Target, the Planctomycetota UPF0102 protein GX616_18640 (possibly one domain of it): MDDRARLGRAGEKESERFLRRQGHKIVCRNYRCPAGEIDLVSLDGKTIVFTEVKTRSDSERANPEDAVNPTKRRRLVASAKCFIQKTRSQGRAYRFDILALTVNAEGGLDVEHFKSAFSCRY

Starting binder, a nanobody: QVQLVESGGGLVQAGGSLRLSCAASGFTFPIFKMAWYRQAPGKEREWVAAIIIVDGALKYADSVKGRFTISRDNAKNTVYLQMNSLKPEDTAVYYCYVLSDGDYWGQGTQVTVSA

Folding the sequences together gives this model.
Amino acid sequence: MDDRARLGRAGEKESERFLRRQGHKIVCRNYRCPAGEIDLVSLDGKTIVFTEVKTRSDSERANPEDAVNPTKRRRLVASAKCFIQKTRSQGRAYRFDILALTVNAEGGLDVEHFKSAFSCRY
Amino acid sequence: QVQLVESGGGLVQAGGSLRLSCAASGFTFPIFKMAWYRQAPGKEREWVAAIIIVDGALKYADSVKGRFTISRDNAKNTVYLQMNSLKPEDTAVYYCYVLSDGDYWGQGTQVTVSA
């Protein structure tokens, strides 16, 4: 648990740094609403990007993007709708991304970015 | 036209207080964050405080925690920085910042704290 919490904080900081290097502007971290939560919200140009941050393990290496099951996707979409309504961002483009983090041999974090990892019609 | 109009800067003695204001107008896209930055002569611009608009979260740099308070008018896109217990090292040009469809910066207002 303590190692996961420490990796979680390090993973969040590295994810923010990675997205900033990609030209994103960070809006907020750990947005919470009654429907759920979103790990990162950012802007990629005029597109609002809702990002799930996942830590990969050996058992999850094959398809880390598939680790966002249908139930999790529905909660993420509902949370994104809360954000859009609260910020009055209806009509802006948005997408859902995954950042997959793997601890490398040197003890650092490798980041894989899955843009538009799933679609939403909500 | 987007405009950020800052006010409230000036000269004050150490230990005193100032309140900065920034009125944001002309935005056609939602505002996601409002913040204050400052830049002392010969130094890089540094972040001071921010409001995350979606949830009202308030964030502060360690150097100003407990002395500065950021706030905004609930009905308006106006952000304030109440600066108390001012020190000479707080002397800087203070800039309003808004995140919307991009980065927007005010022209700055000078704060000078005399010993």
């Amino acid at each position: 648990m303590d190692d996961r919490a420490r990796l979680g904080r390090a993973g969040e900081k590295e994810s923010e740094r990675f997205l900033r290097r990609q030209g994103h502007k960070i809006v907020c971290r750990n947005y919470r609403c009654p429907a759920g939560e979103i790990d990162l919200v950012s802007l990629d140009g005029k597109t609002i990007v809702f990002t799930e941050v996942k830590t990969r393990s050996d058992s999850e290496r094959a398809n880390p993007e598939d680790a966002v099951n249908p139930t999790k996707r529905r909660r993420l979409v509902a949370s994104a709708k809360c954000f859009i309504q609260k910020t009055r961002s209806q009509g802006r483009a948005y997408r859902f991304d995954i950042l997959a983090l793997t601890v490398n041999a040197e003890g650092g974090l490798d980041v894989e970015h899955f843009k538009s990892a799933f679609s939403c019609r909500y | 036209q987007v405009q950020l109009v800052e006010s409230g800067g000036g000269l004050v003695q150490a230990g005193g207080s100032l309140r900065l204001s920034c009125a944001a107008s002309g935005f056609t896209f939602p505002i996601f964050k409002m913040a204050w930055y400052r830049q002392a002569p010969g130094k890089e611009r540094e972040w001071v405080a921010a409001i995350i608009i979606v949830d009202g979260a308030l964030k502060y740099a360690d150097s100003v925690k407990g002395r500065f308070t950021i706030s905004r008018d609930n009905a308006k896109n106006t952000v304030y920085l109440q600066m108390n217990s001012l020190k000479p090292e707080d002397t800087a040009v203070y800039y309003c910042y808004v995140l919307s469809d991009g980065d927007y910066w005010g022209q700055g207002t000078q704060v000078t704290v005399s010993a």

The target site spans strand residues K25, V27, C28, R29, Y31 and L43, helix residues F83, K86 and T87, and loop residues K46, R88, S89 and R92. The nanobody approaches it with its three binding loops, CDR1, CDR2 and CDR3. Numbering runs sequentially along each chain rather than by an antibody scheme. All structures and binding effects here are predicted, not measured.

Each mutant is made from, and compared with, the best design so far. Swaps always refer to binder residues.

Are L99F and D103G together predicted to raise, lower or preserve binding?

Result: They lower it sharply. In CDR3, L99 rests on target K25, V27 and L43, and D103 forms a salt bridge with K25. The mutant cannot be placed reliably. Glycine cannot pair with lysine, and phenylalanine may crowd the strands.

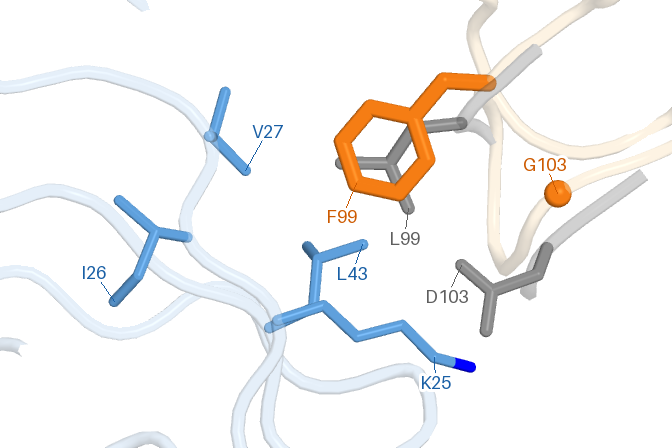
L99F and D103G near target K25, V27 and L43, with old side chains gray, new ones orange and target residues blue. These views use one predicted model apiece and draw its polar contacts as dashes; a bond that most other predictions lack is treated as absent in the text.

Is the binder expected to bind better with K33N and D101L?

Result: No, much worse. K33 in CDR1 hydrogen-bonds to the backbone of target I26, while D101 in CDR3 grazes target G45, K46 and R92. No clear binding mode emerges. Asparagine may fall short of I26, and leucine removes a negative charge near basic residues.

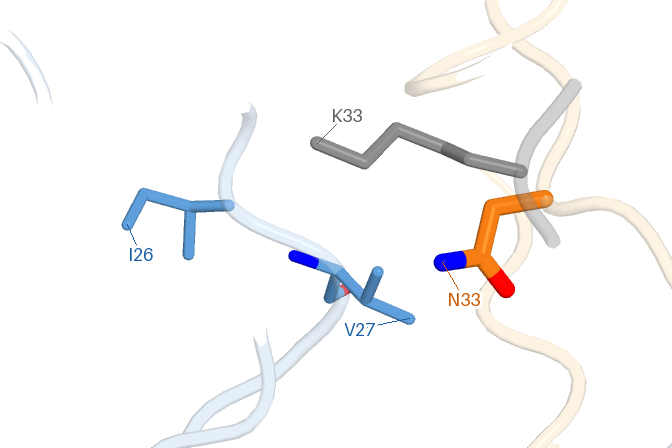
K33N near target I26 and V27, overlaid on the earlier pose.

Do P30G, V54I and L58T make a better predicted binder?

Result: No, a worse one, with an uncertain pose. P30 in CDR1 lies against target S89, and V54 in CDR2 against Y31, F83, K86 and T87; binder L58 has no lasting contact. Glycine may loosen CDR1, or isoleucine may fit less well.

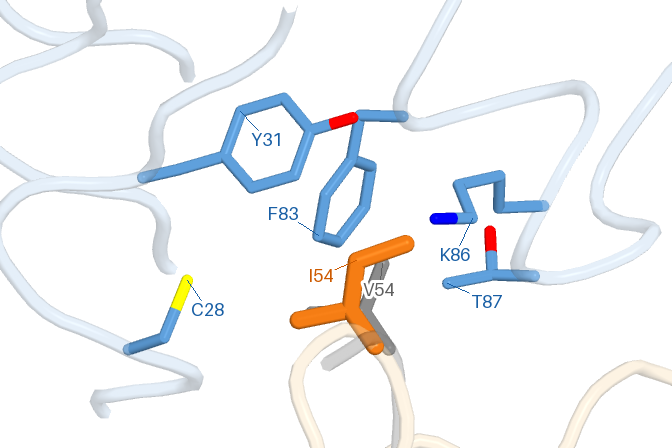
V54I beside target Y31, F83, K86 and T87.

By your best estimate, do S100P and G102D strengthen, weaken or preserve predicted binding?

Result: They strengthen it. In CDR3, S100 only brushes target L43 and R92, whereas P100 forms a backbone hydrogen bond to R92. Binder position 102 goes from no steady contact to a light touch on target K25. Proline may steady the loop, and aspartate suits the nearby lysine. This mutant becomes the best design so far.

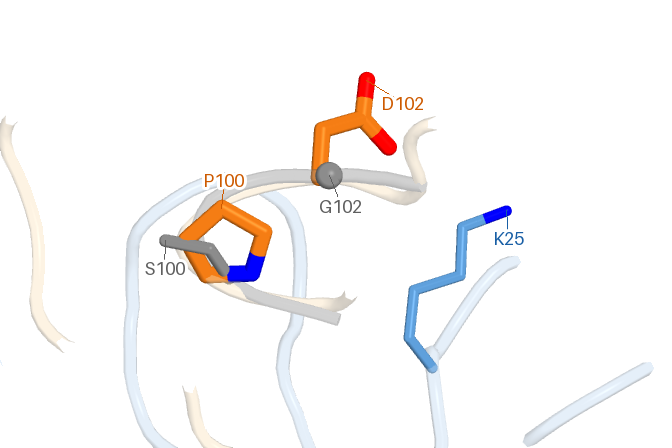
S100P and G102D with target K25.

Could you say whether F29Y, P30G and D101S are predicted to favor binding?

Result: No, they are unfavorable. In CDR1, Y29 keeps F29's contact with target R92 and adds a hydrogen bond to G91's backbone. However, G30 gives up proline's packing on target R88, S101 loses aspartate's faint contacts, and P100 trades its hydrogen bond to R92 for packing. These losses apparently outweigh the gains, which include a backbone bond from binder V54 to target K86.

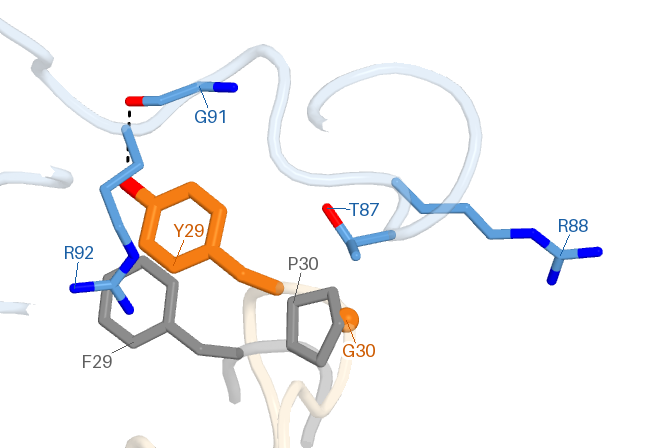
F29Y and P30G near target T87, R88, G91 and R92.

Rate the predicted effect of L99F with D103Y: helps, hurts or neutral?

Result: Hurts badly. L99 packs against target K25 and L43, and D103 pairs with K25. With two aromatic rings there, no dependable pose appears. Added bulk and lost charge again come together, so neither can be singled out.

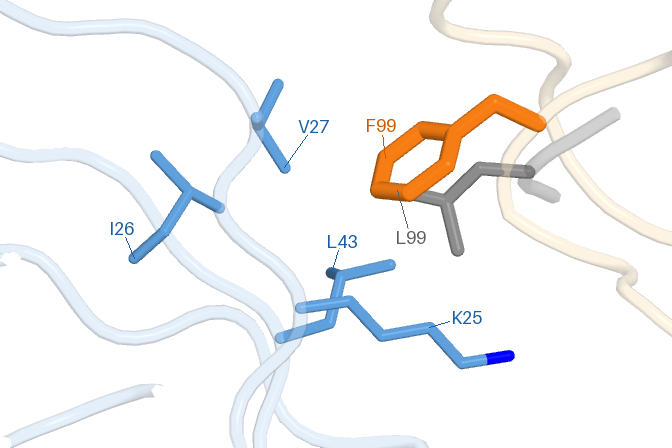
L99F beside target K25, V27 and L43.

Indicate whether V54P, L99S and P100S raise, lower or preserve predicted binding.

Result: They raise it. P54 keeps valine's packing on target Y31, F83 and T87, though not K86. S99 replaces leucine's packing with a hydrogen bond to target K25, a natural partner for a hydroxyl.

The restored S100 loses proline's bond to target R92, but CDR1 may compensate: T28 gains a backbone bond to R92, P30 packs against it, and F29 reaches target L43. Binder F32 lets go of target I48, S89 and R92. This is now the best design so far.

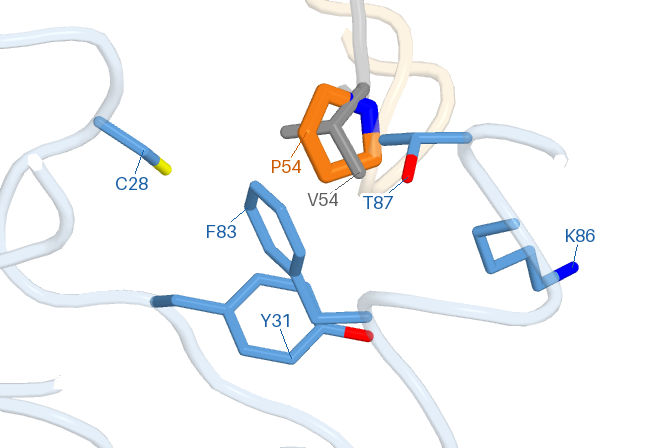
V54P beside target Y31, F83, K86 and T87.

Does modelled binding improve with F29L and I53Q?

Result: No, it is far worse. F29 lies against target L43, K46 and R92, while I53 in CDR2 just reaches K86. The mutant's placement is unresolved. Leucine may cover those long side chains less well than a flat ring does.

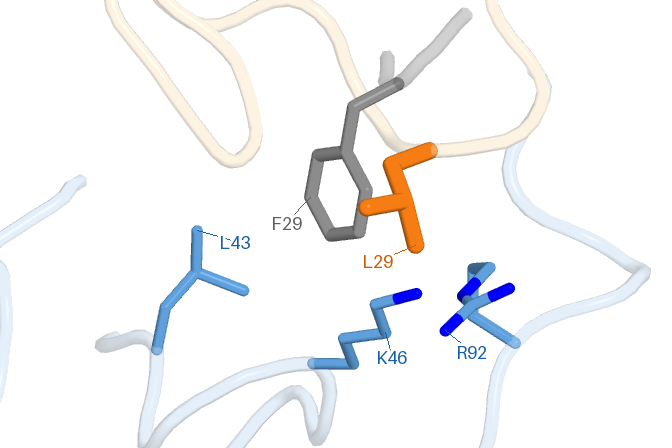
F29L near target L43, K46 and R92.

Do F32E, I53P and D102N give a better binder in the prediction?

Result: No, a much worse one, without a convincing pose. F32 in CDR1 covers target V27, L43, F83 and T87, a mostly nonpolar patch where glutamate would probably be costly. I53 and D102 have only marginal contacts, though proline could distort CDR2.

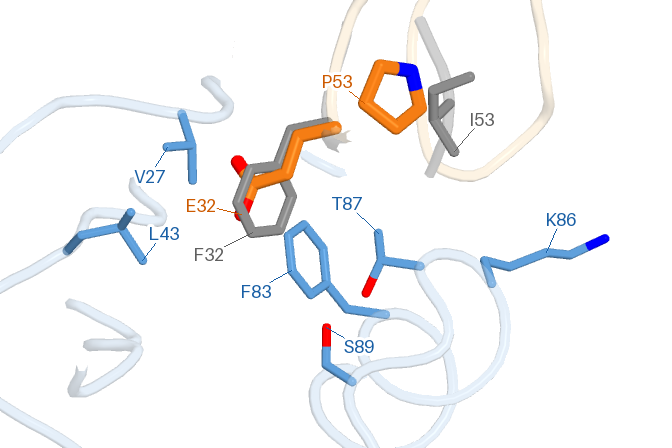
F32E and I53P near target V27, L43, F83 and T87, overlaid on the earlier pose.

Would you expect F29I, S100F and D102I to strengthen, weaken or preserve binding?

Result: They weaken it greatly, by this estimate, and leave the pose in doubt. F29I removes the ring from target L43, K46 and R92. The other swaps put large nonpolar groups where small polar ones skim target K25, possibly crowding it.

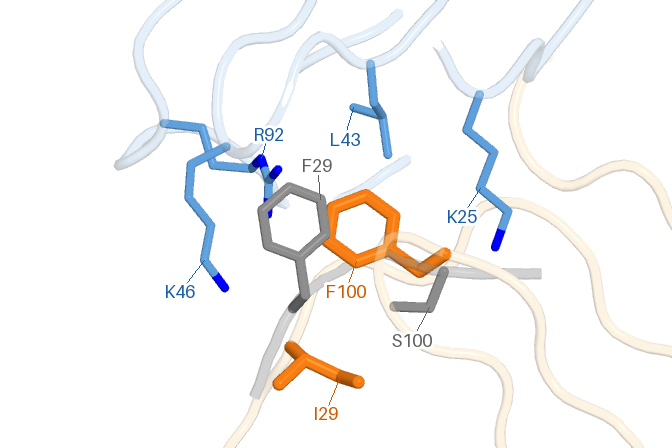
F29I and S100F near target K25, L43, K46 and R92.

Are F32I, P54D and D102Y computed to be favorable for binding?

Result: No, strongly unfavorable, with no trustworthy placement. F32 and P54 both press on target F83 and T87. Isoleucine offers less surface, and aspartate brings charge to a largely nonpolar spot. D102Y also removes an acid near target K25.

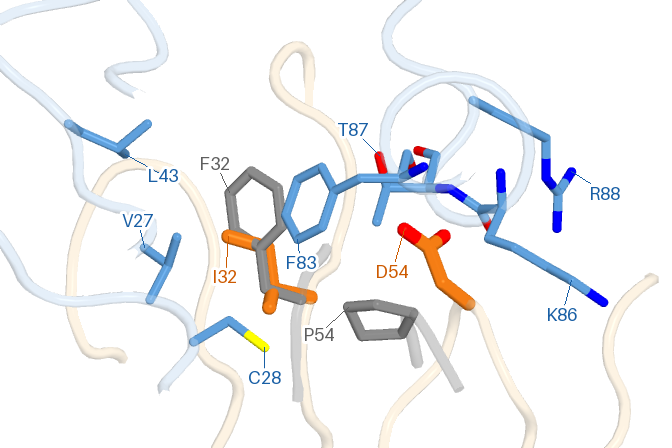
P54D and F32I near target V27, L43, F83 and T87, overlaid on the earlier pose.

Rate I52L, D55Q and G56S for predicted binding: help, hurt or neutral?

Result: They help. In CDR2, position 52 has no steady target contact before or after. Q55 exchanges aspartate's packing on target Y31 for light touches on C28, R29 and Y31, and S56 newly grazes K86. These contacts do not explain the gain. The mutant takes over as the best design so far.

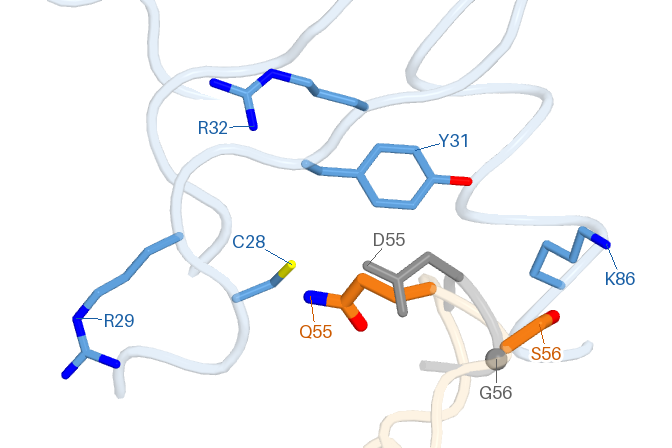
D55Q and G56S near target C28, R29, Y31 and K86.

Do T28L, F32H and P54I raise, lower or preserve computed binding?

Result: They lower it steeply, and the binder shifts. L28 lies on target T87 and R88, without T28's backbone bond to R92. H32 meets target K25 and V27, abandoning L43, F83 and T87. I54 moves to target I26, V27 and R29, exchanging P54's backbone bond to Y31 for one to R29. Leaving the patch around F83 probably contributes.

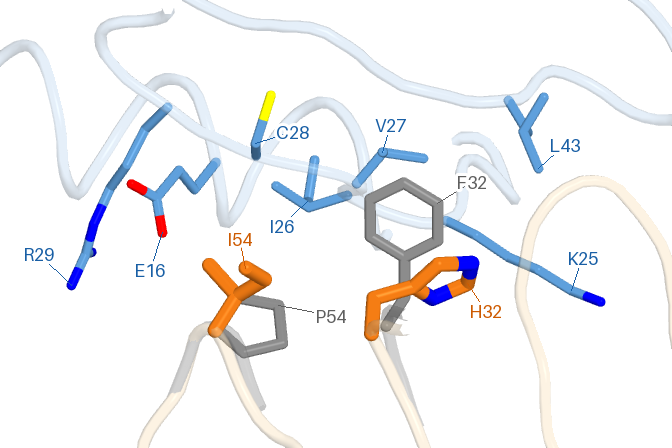
P54I and F32H near target K25, I26, V27 and R29, with the old binder overlaid on the new pose.

Is the binder predicted to bind better with F32Y and I53T?

Result: No, far worse, and no firm pose is found. Tyrosine adds a hydroxyl where F32 meets the target's nonpolar patch, and threonine shrinks a side chain that now packs on target T87. Either may bury polarity without a partner.

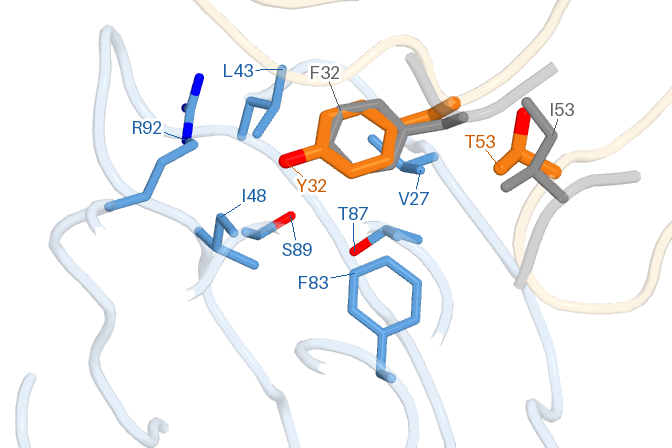
F32Y and I53T near target V27, L43, F83 and T87.

Should P30G and P54V make a better binder, according to prediction?

Result: No, a much worse one. G30 loses proline's packing on target S89 and R92. V54 still meets target Y31, F83 and T87 but lacks the backbone bond to Y31. The binder shifts, and despite some new CDR1 packing, T28 releases target R92 and F29 leaves L43 and K46. The prolines may hold both loops in shape.

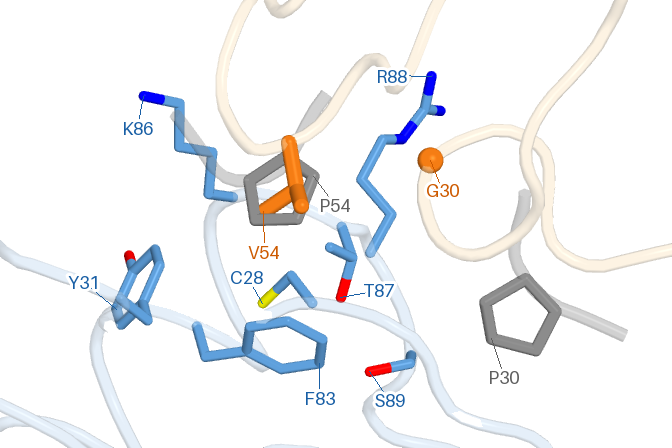
P54V and P30G near target Y31, F83, T87 and S89.

What is your estimate for P54R, S100F and D102E: stronger, weaker or unchanged binding?

Result: Much weaker, by this prediction, with no settled pose. A long, charged arginine probably fits poorly in P54's place against target Y31, F83 and T87. Phenylalanine may crowd target K25 and L43, which S100 only skims. D102E keeps its charge.

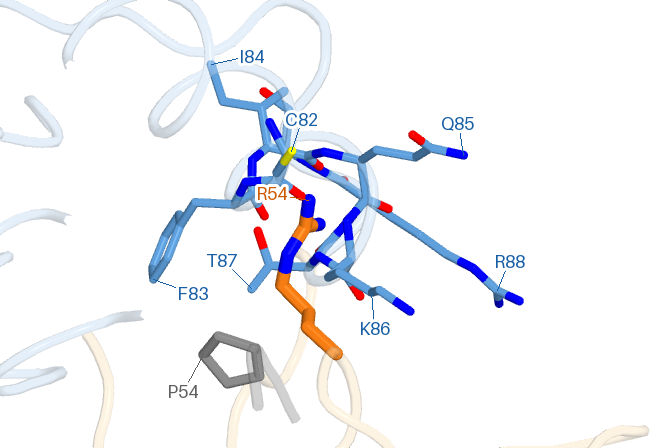
P54R near target F83, K86 and T87, overlaid on the earlier pose.

Could you say whether F32L, S100D and D103N are expected to favor binding?

Result: No, they are very unfavorable, and the pose is unreliable. Leucine may underfill F32's space on the target, D100 puts charge near target L43, and N103 cannot keep the salt bridge to K25.

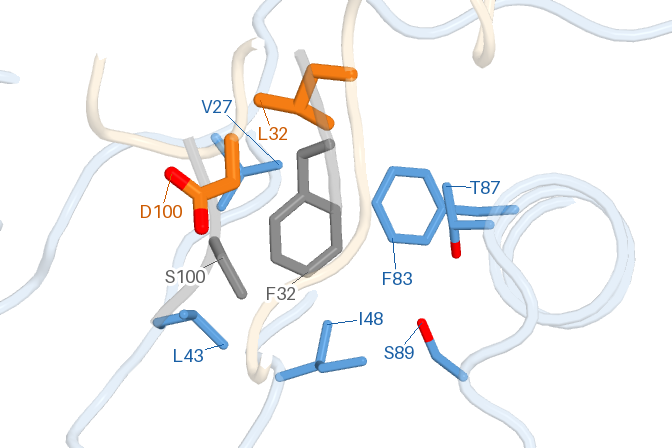
F32L and S100D near target V27, L43, F83 and T87.

The best design overall carries I52L, V54P, D55Q, G56S, L99S and G102D. It is predicted to bind far better than the start, with a confidently modelled interface.

Final sequence: QVQLVESGGGLVQAGGSLRLSCAASGFTFPIFKMAWYRQAPGKEREWVAAILIPQSALKYADSVKGRFTISRDNAKNTVYLQMNSLKPEDTAVYYCYVSSDDDYWGQGTQVTVSA

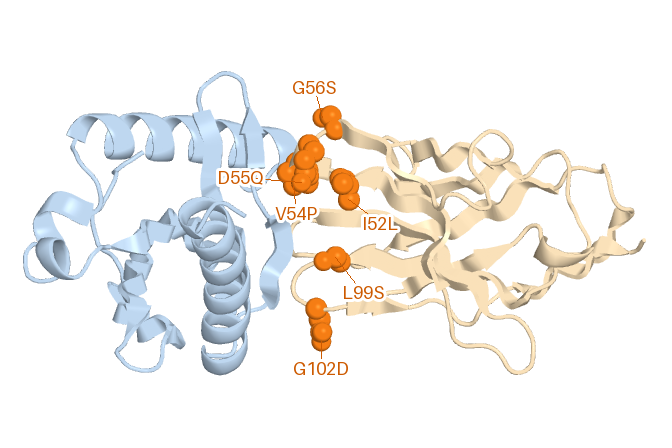
The final complex, with the target pale blue, the binder pale orange and side chains that differ from the start as orange spheres.

No swap is tested alone, so each position's preference is an inference. In CDR1, the predictions favor phenylalanine at 32 on target V27, L43, F83 and T87, and at 29 on target L43, K46 and R92. Binder P30 and the backbone of T28 also engage R92. In CDR2, they favor a compact proline at 54 against target Y31, F83 and T87, with nonpolar I53 alongside. In CDR3, they favor small polar and acidic side chains: S99 and D103 for target K25, and D101 for a salt bridge to target K46.

The predictions argue against replacing either phenylalanine, even conservatively, and against glycine at 30, charge at 54, aromatic bulk at 99, 100 or 102, and losing the acid at 101 or 103.